# Editing a nanobody against a Streptomyces NIPSNAP domain-containing protein

The target is a NIPSNAP domain-containing protein from an unclassified Streptomyces, or possibly one domain of it.

Target sequence: MITCHLRYEIDPRQVSAFEEYVTGWIPIVNRLGGTHHGCFLPSEGANDIAYALFSFPSLAAYESYREAIRRDAEARGLWQLSEQTGCIRRFDRTFLRPVTGVTGARATA

Starting nanobody, numbered sequentially along the chain: EVQLVESGGGVVQPGGSLRLSCVASRIDFSRSSMAWYRQTPGNQRDWLATIGARGYTYYADSVKGRFTVSRDNAKNTVYLQMNSLRPEDTALYYCRDNYDQYWGQGTLVTVSS

Predicted structure:
């Protein structure tokens, strides 16, 4: 099991567009072999930092996911939304080993 | 608990139009992004269109210009206006809540000459 942590630097004038973008990935990740853990928008503090978390069984499963989204029409629609609005300024992707059984776990799909 | 109910499907001639509706209950509809999909037998569900909580819309290339998604938050309803229908548009049509991942039961659209 491997967890992808996405840290986004966003345009604070485009938080609504970013919300559509980042939540649009939830069904895509879930149907392509992943488990989406949620999206986190700016609240208190910095007004331009957001996060998303999702997991795959392995890096090999993640690579298959990356190949699949290249041909996915819904993913293309999201990329077009991000390009048209400029909501994402940059992002960092980090792969982590999850610790299972911790408090606060939610029902999985 | 959460229910998405599609309606408005039926039989129509090529070039015709239909308007599908999806009524949502027990979700925070005003904060939900809603999407339409369709499925033919033996195939995966194909994404068609999405309308965000704030009104952003985007479409699959196969339906852009022919289909329009819209929403009425007062009625907890998302719509799909389908124009210039073709036989290949024949499918079971589903709405989905993208935030909480709920599906409706589908409504059948048949386009036959």
């Amino acid at each position: 099991m491997i967890t992808c942590h996405l840290r986004y630097e966003i345009d604070p004038r485009q938080v609504s567009a970013f919300e559509e973008y980042v939540t649009g990935w939830i069904p895509i990740v879930n149907r392509l072999g992943g488990t989406h853990h949620g999206c986190f928008l700016p609240s208190e503090g910095a007004n331009d930092i957001a996060y998303a978390l999702f997991s795959f069984p392995s890096l090999a499963a993640y690579e298959s996911y990356r190949e699949a989204i290249r041909r996915d029409a819904e993913a293309r629609g999201l990329w077009q939304l991000s390009e048209q609005t400029g909501c994402i300024r940059r992002f960092d992707r980090t792969f982590l080993r999850p610790v299972t059984g911790v408090t606060g776990a939610r029902a999985t799909a | 608990e959460v229910q998405l109910v599609e309606s408005g499907g039926g039989v129509v001639q090529p070039g015709g139009s239909l308007r599908l509706s999806c009524v949502a209950s027990r979700i925070d509809f005003s904060r939900s992004s809603m999407a339409w999909y369709r499925q033919t037998p033996g195939n995966q569900r194909d994404w068609l269109a999405t309308i965000g909580a704030r009104g952003y819309t985007y479409y699959a290339d196969s339906v852009k210009g022919r289909f329009t998604v819209s929403r009425d938050n007062a009625k907890n309803t998302v719509y799909l206006q389908m124009n210039s229908l073709r036989p290949e548009d024949t499918a079971l049509y589903y709405c989905r809540d993208n935030y909480d991942q709920y599906w409706g039961q589908g409504t059948l659209v048949t386009v036959s000459s």

All structures and binding effects described here come from computational prediction, not from experiment.

## G to D at position 52 and R to G at position 54

Both edits fall in the binder's CDR2, where G52 grazes target E20 and R54 rests against target S16. Predicted binding is far weaker, so the starting nanobody remains the working design. The candidate has no reliable pose, but an aspartate beside the target's acidic E20 could cause both crowding and repulsion.

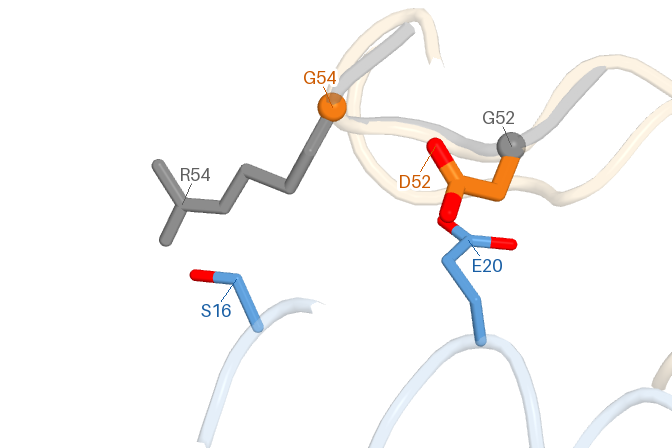
The edits G to D at position 52 and R to G at position 54 are overlaid on the earlier pose near target S16 and E20, with old side chains gray, new ones orange and target residues blue. Throughout, dashed lines are the polar contacts of just the one model drawn; only those that persist from model to model count as bonds in the text.

## Y to M at position 58 and Q to F at position 101

In CDR2, Y58 lies against target G77, L78 and L81, while Q101 in CDR3 contacts target I26 and P27 and hydrogen-bonds to N30. The candidate is a much poorer predicted binder and is discarded. Its placement is uncertain, and either the lost ring or the lost hydrogen bond could be responsible.

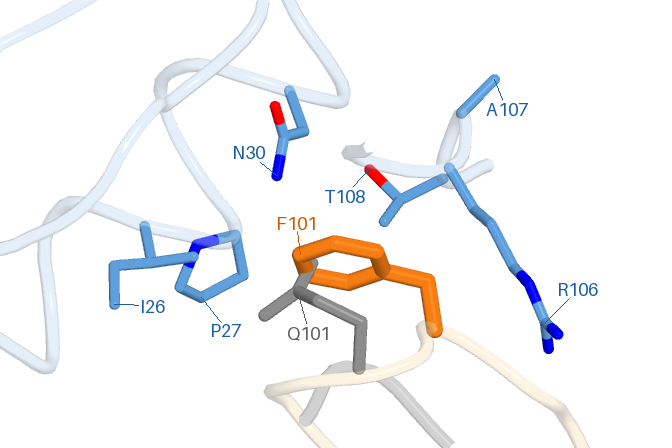
The edit Q to F at position 101 is shown with target residues including I26, P27 and N30.

## Y to Q at position 58 and R to K at position 96

Glutamine replaces the ring that covers target G77, L78 and L81, and lysine replaces CDR3's R96, which meets target P27. This pair underperforms badly in silico and is dropped. No dependable complex emerges. As in the preceding candidate, a flexible chain at position 58 may substitute poorly for a broad ring on a nonpolar patch.

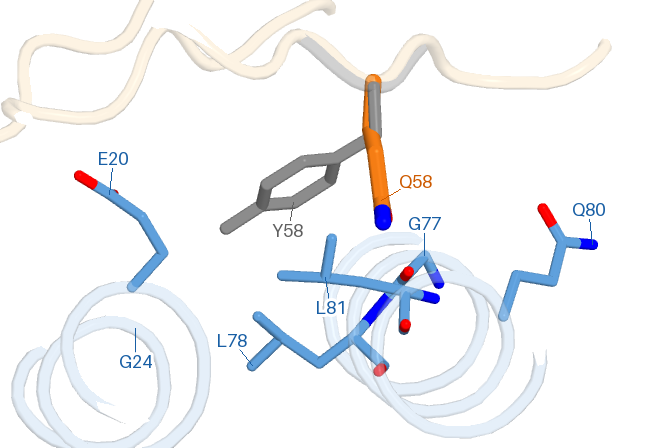
The edit Y to Q at position 58 is overlaid on the earlier pose near target G77, L78 and L81.

## R to Q at position 54 and N to L at position 98

Binder R54 contacts target S16, and N98 in CDR3 only brushes target T23, P27 and E74. Predicted binding is essentially unchanged, and the working design stays. Q54 preserves the contact with target S16, while L98 skims target P27, suggesting that neither original side chain is essential at this stage.

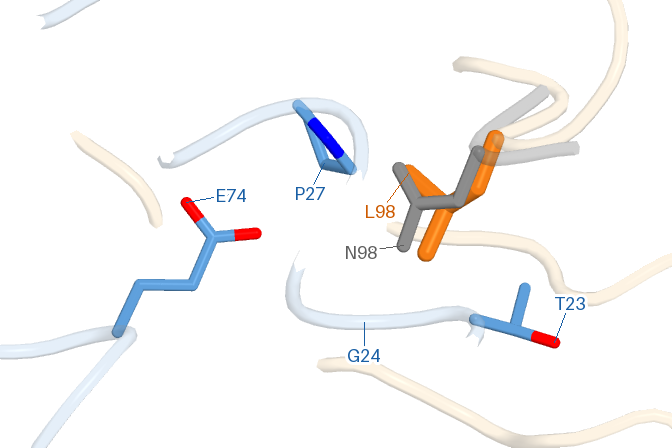
The edit N to L at position 98 appears with target T23, G24, P27 and E74.

## R to I at position 54 and Y to D at position 99

These edits replace R54, beside target S16, and CDR3's Y99, which leans on target T23. The result, a far poorer predicted binder, is set aside. Without a trustworthy pose the cause is unclear, though trading a ring for a charge at position 99 may be costly.

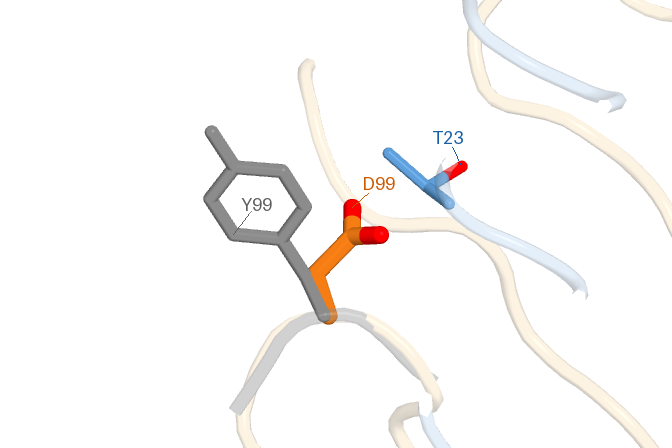
The edit Y to D at position 99 is overlaid on the earlier pose beside target T23.

## Y to L at position 99 and D to Y at position 100

Within CDR3, Y99 touches target T23, whereas D100 has no lasting contact. The candidate outperforms in silico and becomes the working design. L99 only grazes target I26, and Y100 finds no consistent partner, so these contacts do not explain the gain.

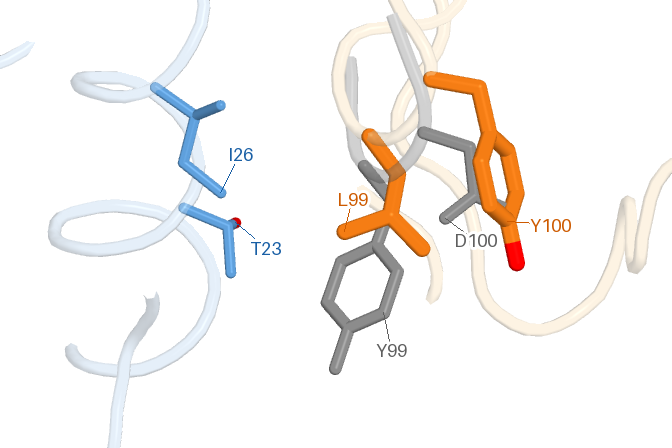
The edits Y to L at position 99 and D to Y at position 100 appear with target T23 and I26.

## T to S at position 50 and G to P at position 52

The CDR2 residues T50 and G52 both lightly touch target E20. Predicted binding is much weaker, and neither edit is kept. The candidate cannot be placed with confidence. Proline restricts the backbone and removes an amide hydrogen, so it may distort the loop facing that glutamate.

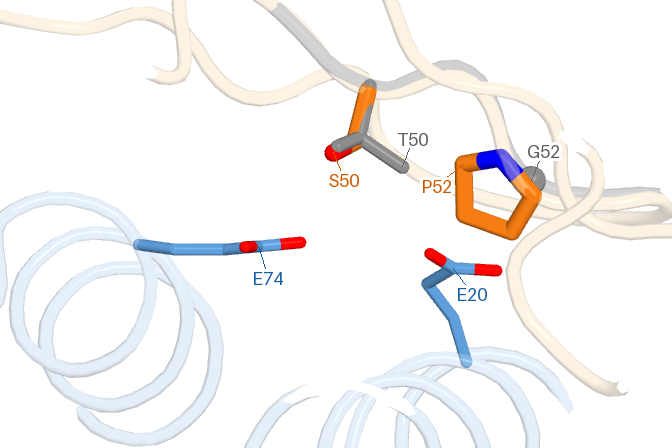
The edits T to S at position 50 and G to P at position 52 are overlaid on the earlier pose with target E20 and E74.

## Y to Q at position 56 and L to N at position 99

In the working design, CDR2's Y56 spans target A17, E20 and L81, while L99 brushes target I26. With polar amides at both positions, the candidate underperforms heavily in silico and is rejected. Its pose is unresolved, but losing a ring that bridges separate helical stretches of the target is a plausible cause.

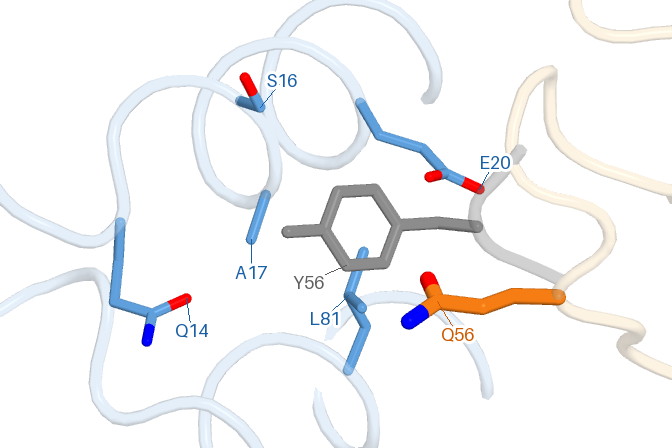
The edit Y to Q at position 56 is shown near target S16, A17, E20 and L81.

## R to I at position 54 and N to G at position 98

R54 now forms a salt bridge with target E19 besides touching S16, and binder N98 rests on target P27. The candidate is a poorer predicted binder and is not retained. I54 contacts target E20, including through a backbone hydrogen bond, G98 skims target T23 and I26, and binder S33 loses its hydrogen bond to E20. The missing polar interactions and a looser CDR3 may each contribute.

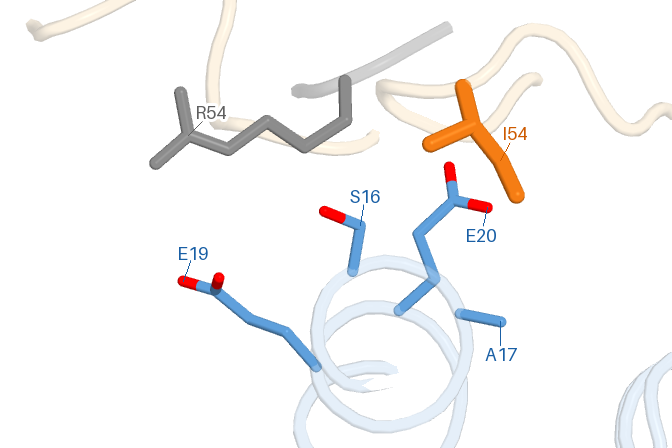
The edit R to I at position 54 appears with target S16, A17, E19 and E20.

## S to D at position 33 and Y to L at position 58

S33 in CDR1 hydrogen-bonds to target E20, as Y58 now does while covering target G77 and L78. Predicted binding falls sharply, leaving the working design in place. No convincing pose is found. Aspartate probably repels the glutamate, and leucine offers neither tyrosine's flat face nor its hydroxyl.

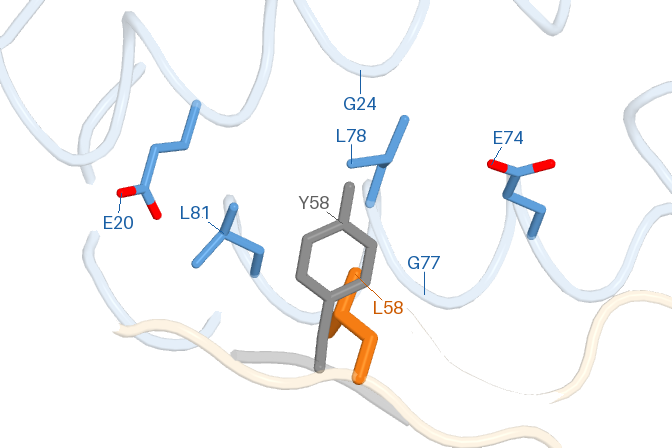
The edit Y to L at position 58 is shown near target E20, G77, L78 and L81.

## S to L at position 33 and N to T at position 98

Here leucine replaces the serine bonded to target E20, and threonine replaces the asparagine against target P27. This is a better predicted binder, and both edits carry forward.

L33 settles against target T23 and P27, and T98 also contacts that proline. Binder G52 and R54 gain backbone hydrogen bonds to target E20, with R54 also lying against it. Meanwhile, binder Y37 loses its hydrogen bond to target E74, and R96 and Q101 release target P27 and I26, respectively. Nonpolar packing and a closer CDR2 fit appear to outweigh these losses.

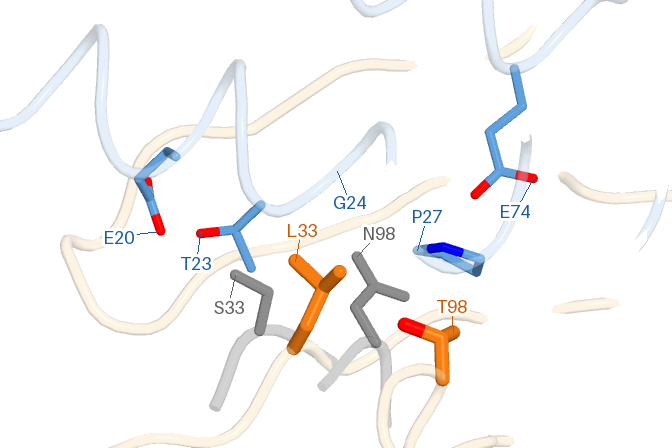
The edits S to L at position 33 and N to T at position 98 appear near target E20, T23, G24 and P27.

## R to K at position 54 and Y to V at position 56

R54 pairs with target E19 and contacts E20, while Y56 stretches across target S16, A17, E20, L81 and T85. Both make backbone hydrogen bonds to target E20. The candidate underperforms by a wide margin in silico and is discarded. K54 retains only its backbone bond, V56 reaches only target E20 and L81, and L33 leaves target P27. Valine seems too small to cover the tyrosine's site.

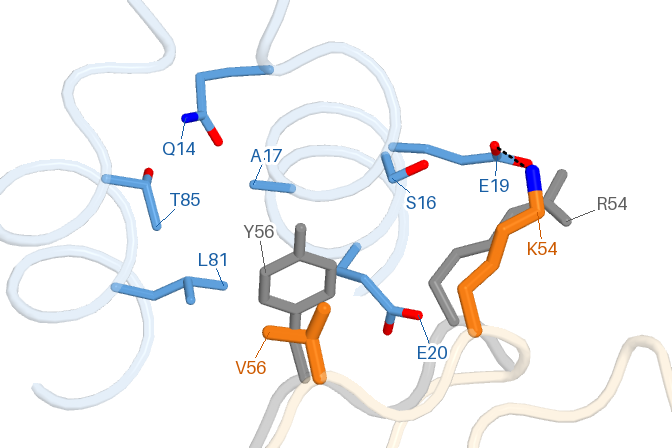
The edits R to K at position 54 and Y to V at position 56 appear near target S16, E19, E20 and L81.

## R to K at position 54 and Y to K at position 56

Lysines now replace both the arginine paired with target E19 and the ring lying between target A17 and L81. Predicted binding is again far weaker, so the working design stands. Although no reliable pose is available, the result suggests that length and positive charge cannot replace an aromatic surface at position 56.

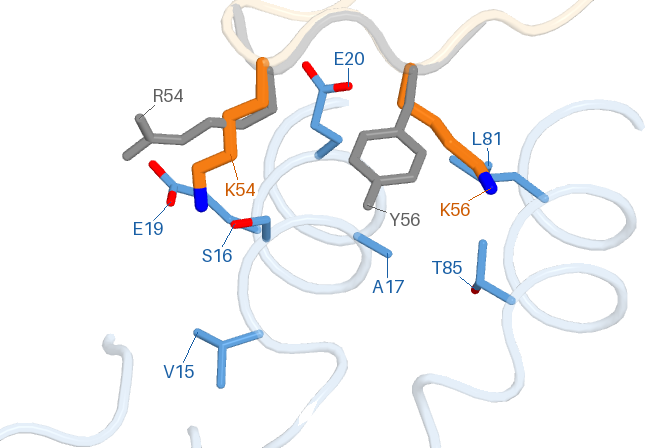
The edits R to K at position 54 and Y to K at position 56 are overlaid on the earlier pose near target A17, E19, E20 and L81.

## R to K at position 54 and G to A at position 55

R54 holds the salt bridge to target E19, and its CDR2 neighbor G55 makes a backbone hydrogen bond to target E20. Predicted binding is stronger, making this the working design. K54 keeps the salt bridge and its own backbone bond while fitting against target S16, E19 and E20. A55 merely grazes target E20, and Y58 regains target L81. Neither edit can be credited alone, but lysine's acceptability here points to the loss of Y56 in the preceding two candidates.

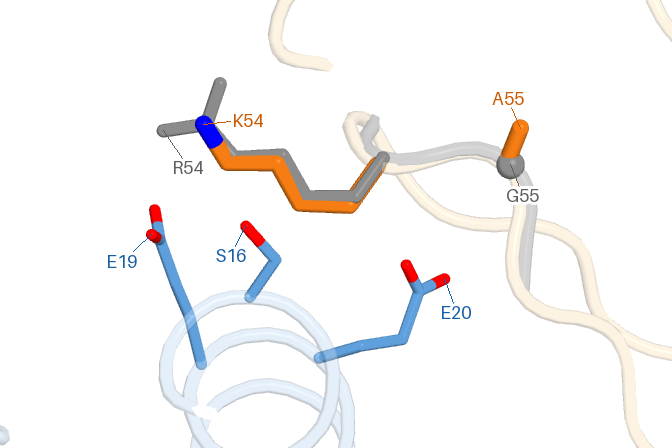
The edits R to K at position 54 and G to A at position 55 appear with target S16, E19 and E20.

## I to M at position 51 and Y to R at position 58

CDR2's I51 has no persistent target contact, whereas Y58 covers target G77, L78 and L81. A much poorer predicted binder results, and it is dropped. M51 remains unengaged, R58 misses target L81, K54 loses its salt bridge, and L33 slips from target P27. A charged group probably suits the leucine patch poorly, although M51 might also alter the loop.

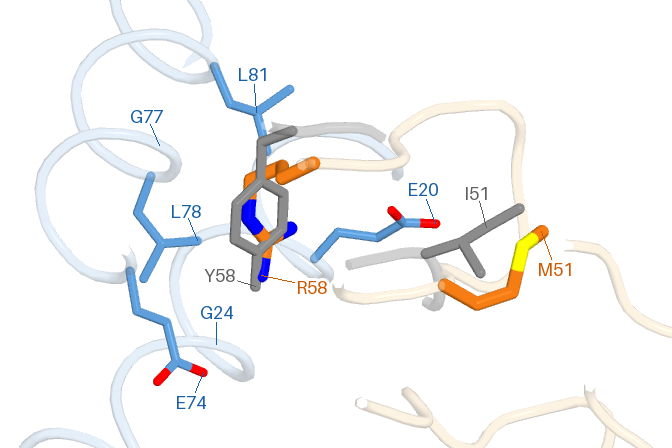
The edits I to M at position 51 and Y to R at position 58 appear near target G77, L78 and L81.

## K to Q at position 54 and L to Y at position 99

K54 contacts target S16 and E20 and pairs with E19, while L99 now sits against target T23 and I26. The candidate underperforms in silico and is not adopted. Q54 hydrogen-bonds to target S16 and E19 without a charge pair, and Y99 keeps only target I26. Binder L33 loses its packing, and framework D61 loses a hydrogen bond to target Q80. Since glutamine at position 54 is tolerated earlier, these wider changes may matter as much as the missing charge.

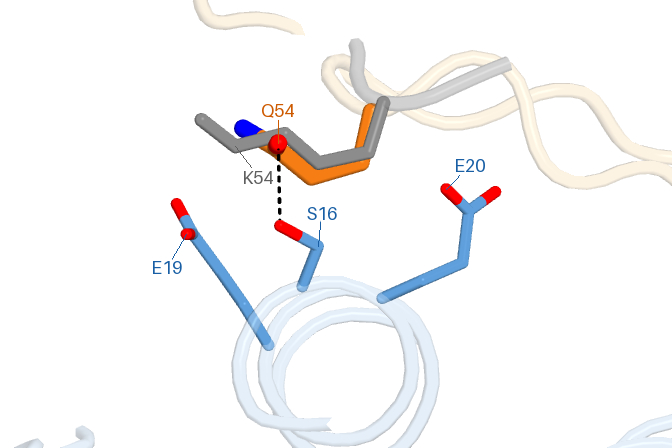
The edit K to Q at position 54 is shown with target S16, E19 and E20.

## G to Y at position 52 and K to P at position 54

G52 lies just within reach of target E20, and K54 engages target S16, E19 and E20. Predicted binding is far weaker, and the edits are rejected. No credible placement results. Tyrosine may overfill the space beside the glutamate, while proline removes both a positive charge and a backbone hydrogen donor.

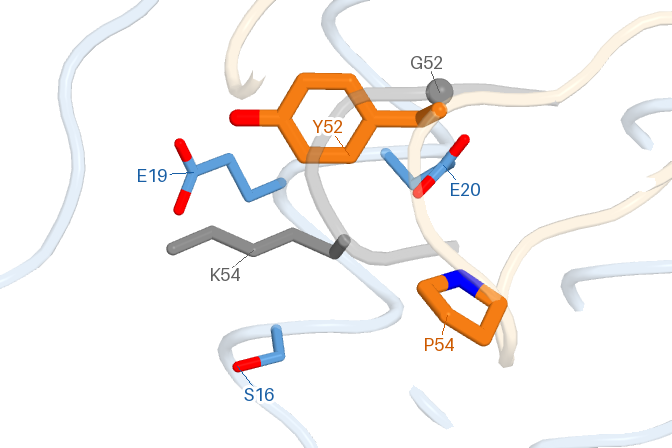
The edits G to Y at position 52 and K to P at position 54 are overlaid on the earlier pose with target S16, E19 and E20.

## L to F at position 33 and Q to D at position 101

L33 rests on target T23 and P27, while Q101 no longer has a stable contact. The candidate outperforms in silico, and both edits are kept. F33 covers target E20, T23 and G24, and D101 stays unengaged. Binder L99 shifts from target I26 to P27, which binder T98 releases. A flat ring plausibly fits the space over a helical glycine, though its effect is not separated from that of D101.

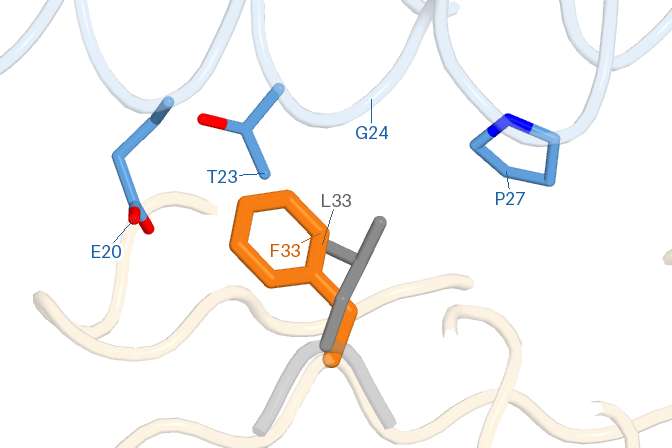
The edit L to F at position 33 appears with target E20, T23, G24 and P27.

## The accumulated edits and what the target favors

This last candidate is the best overall, a far better predicted binder than the start, with a confidently modelled interface. It carries S to F at position 33, R to K at position 54, G to A at position 55, N to T at position 98, Y to L at position 99, D to Y at position 100 and Q to D at position 101.

Final sequence: EVQLVESGGGVVQPGGSLRLSCVASRIDFSRSFMAWYRQTPGNQRDWLATIGAKAYTYYADSVKGRFTVSRDNAKNTVYLQMNSLRPEDTALYYCRDTLYDYWGQGTLVTVSS

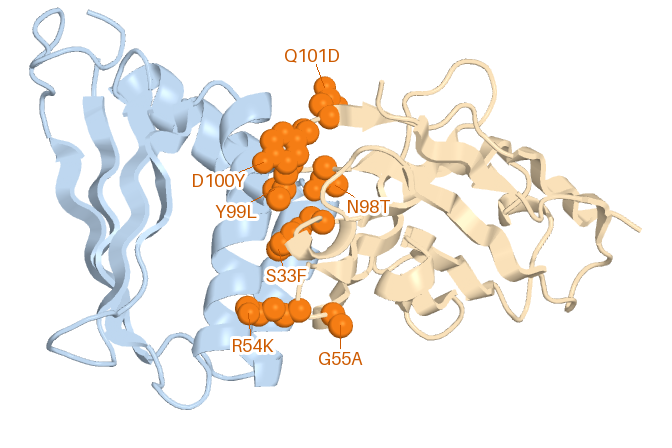
The whole final complex shows the target in pale blue and the binder in pale orange, with side chains that differ from the start as orange spheres.

The predictions favor a CDR2 that holds target E20 through backbone hydrogen bonds from binder positions 53, 54 and 56, with a long, preferably positive side chain at 54 reaching target E19. They favor tyrosines at binder positions 56 and 58, the first bridging target A17 and L81 and the second covering target G77 and L78. Hydrophobic side chains, F33 and L99 in the best design, suit the target helix around T23, G24 and P27.

The unedited framework completes the modelled interface: W47 lies against target A73 and E74, D61 forms a salt bridge with target R76, and D61 and K64 hydrogen-bond to target Q80. The bond from binder Y37 to target E74 appears dispensable.

Because every candidate pairs two edits, these preferences remain inferences. With that caution, the predictions disfavor non-aromatic replacements for binder Y56 or Y58, acidic residues at 33 or 52 near target E20, bulk at 52, proline at 52 or 54, and small polar or acidic side chains at 99.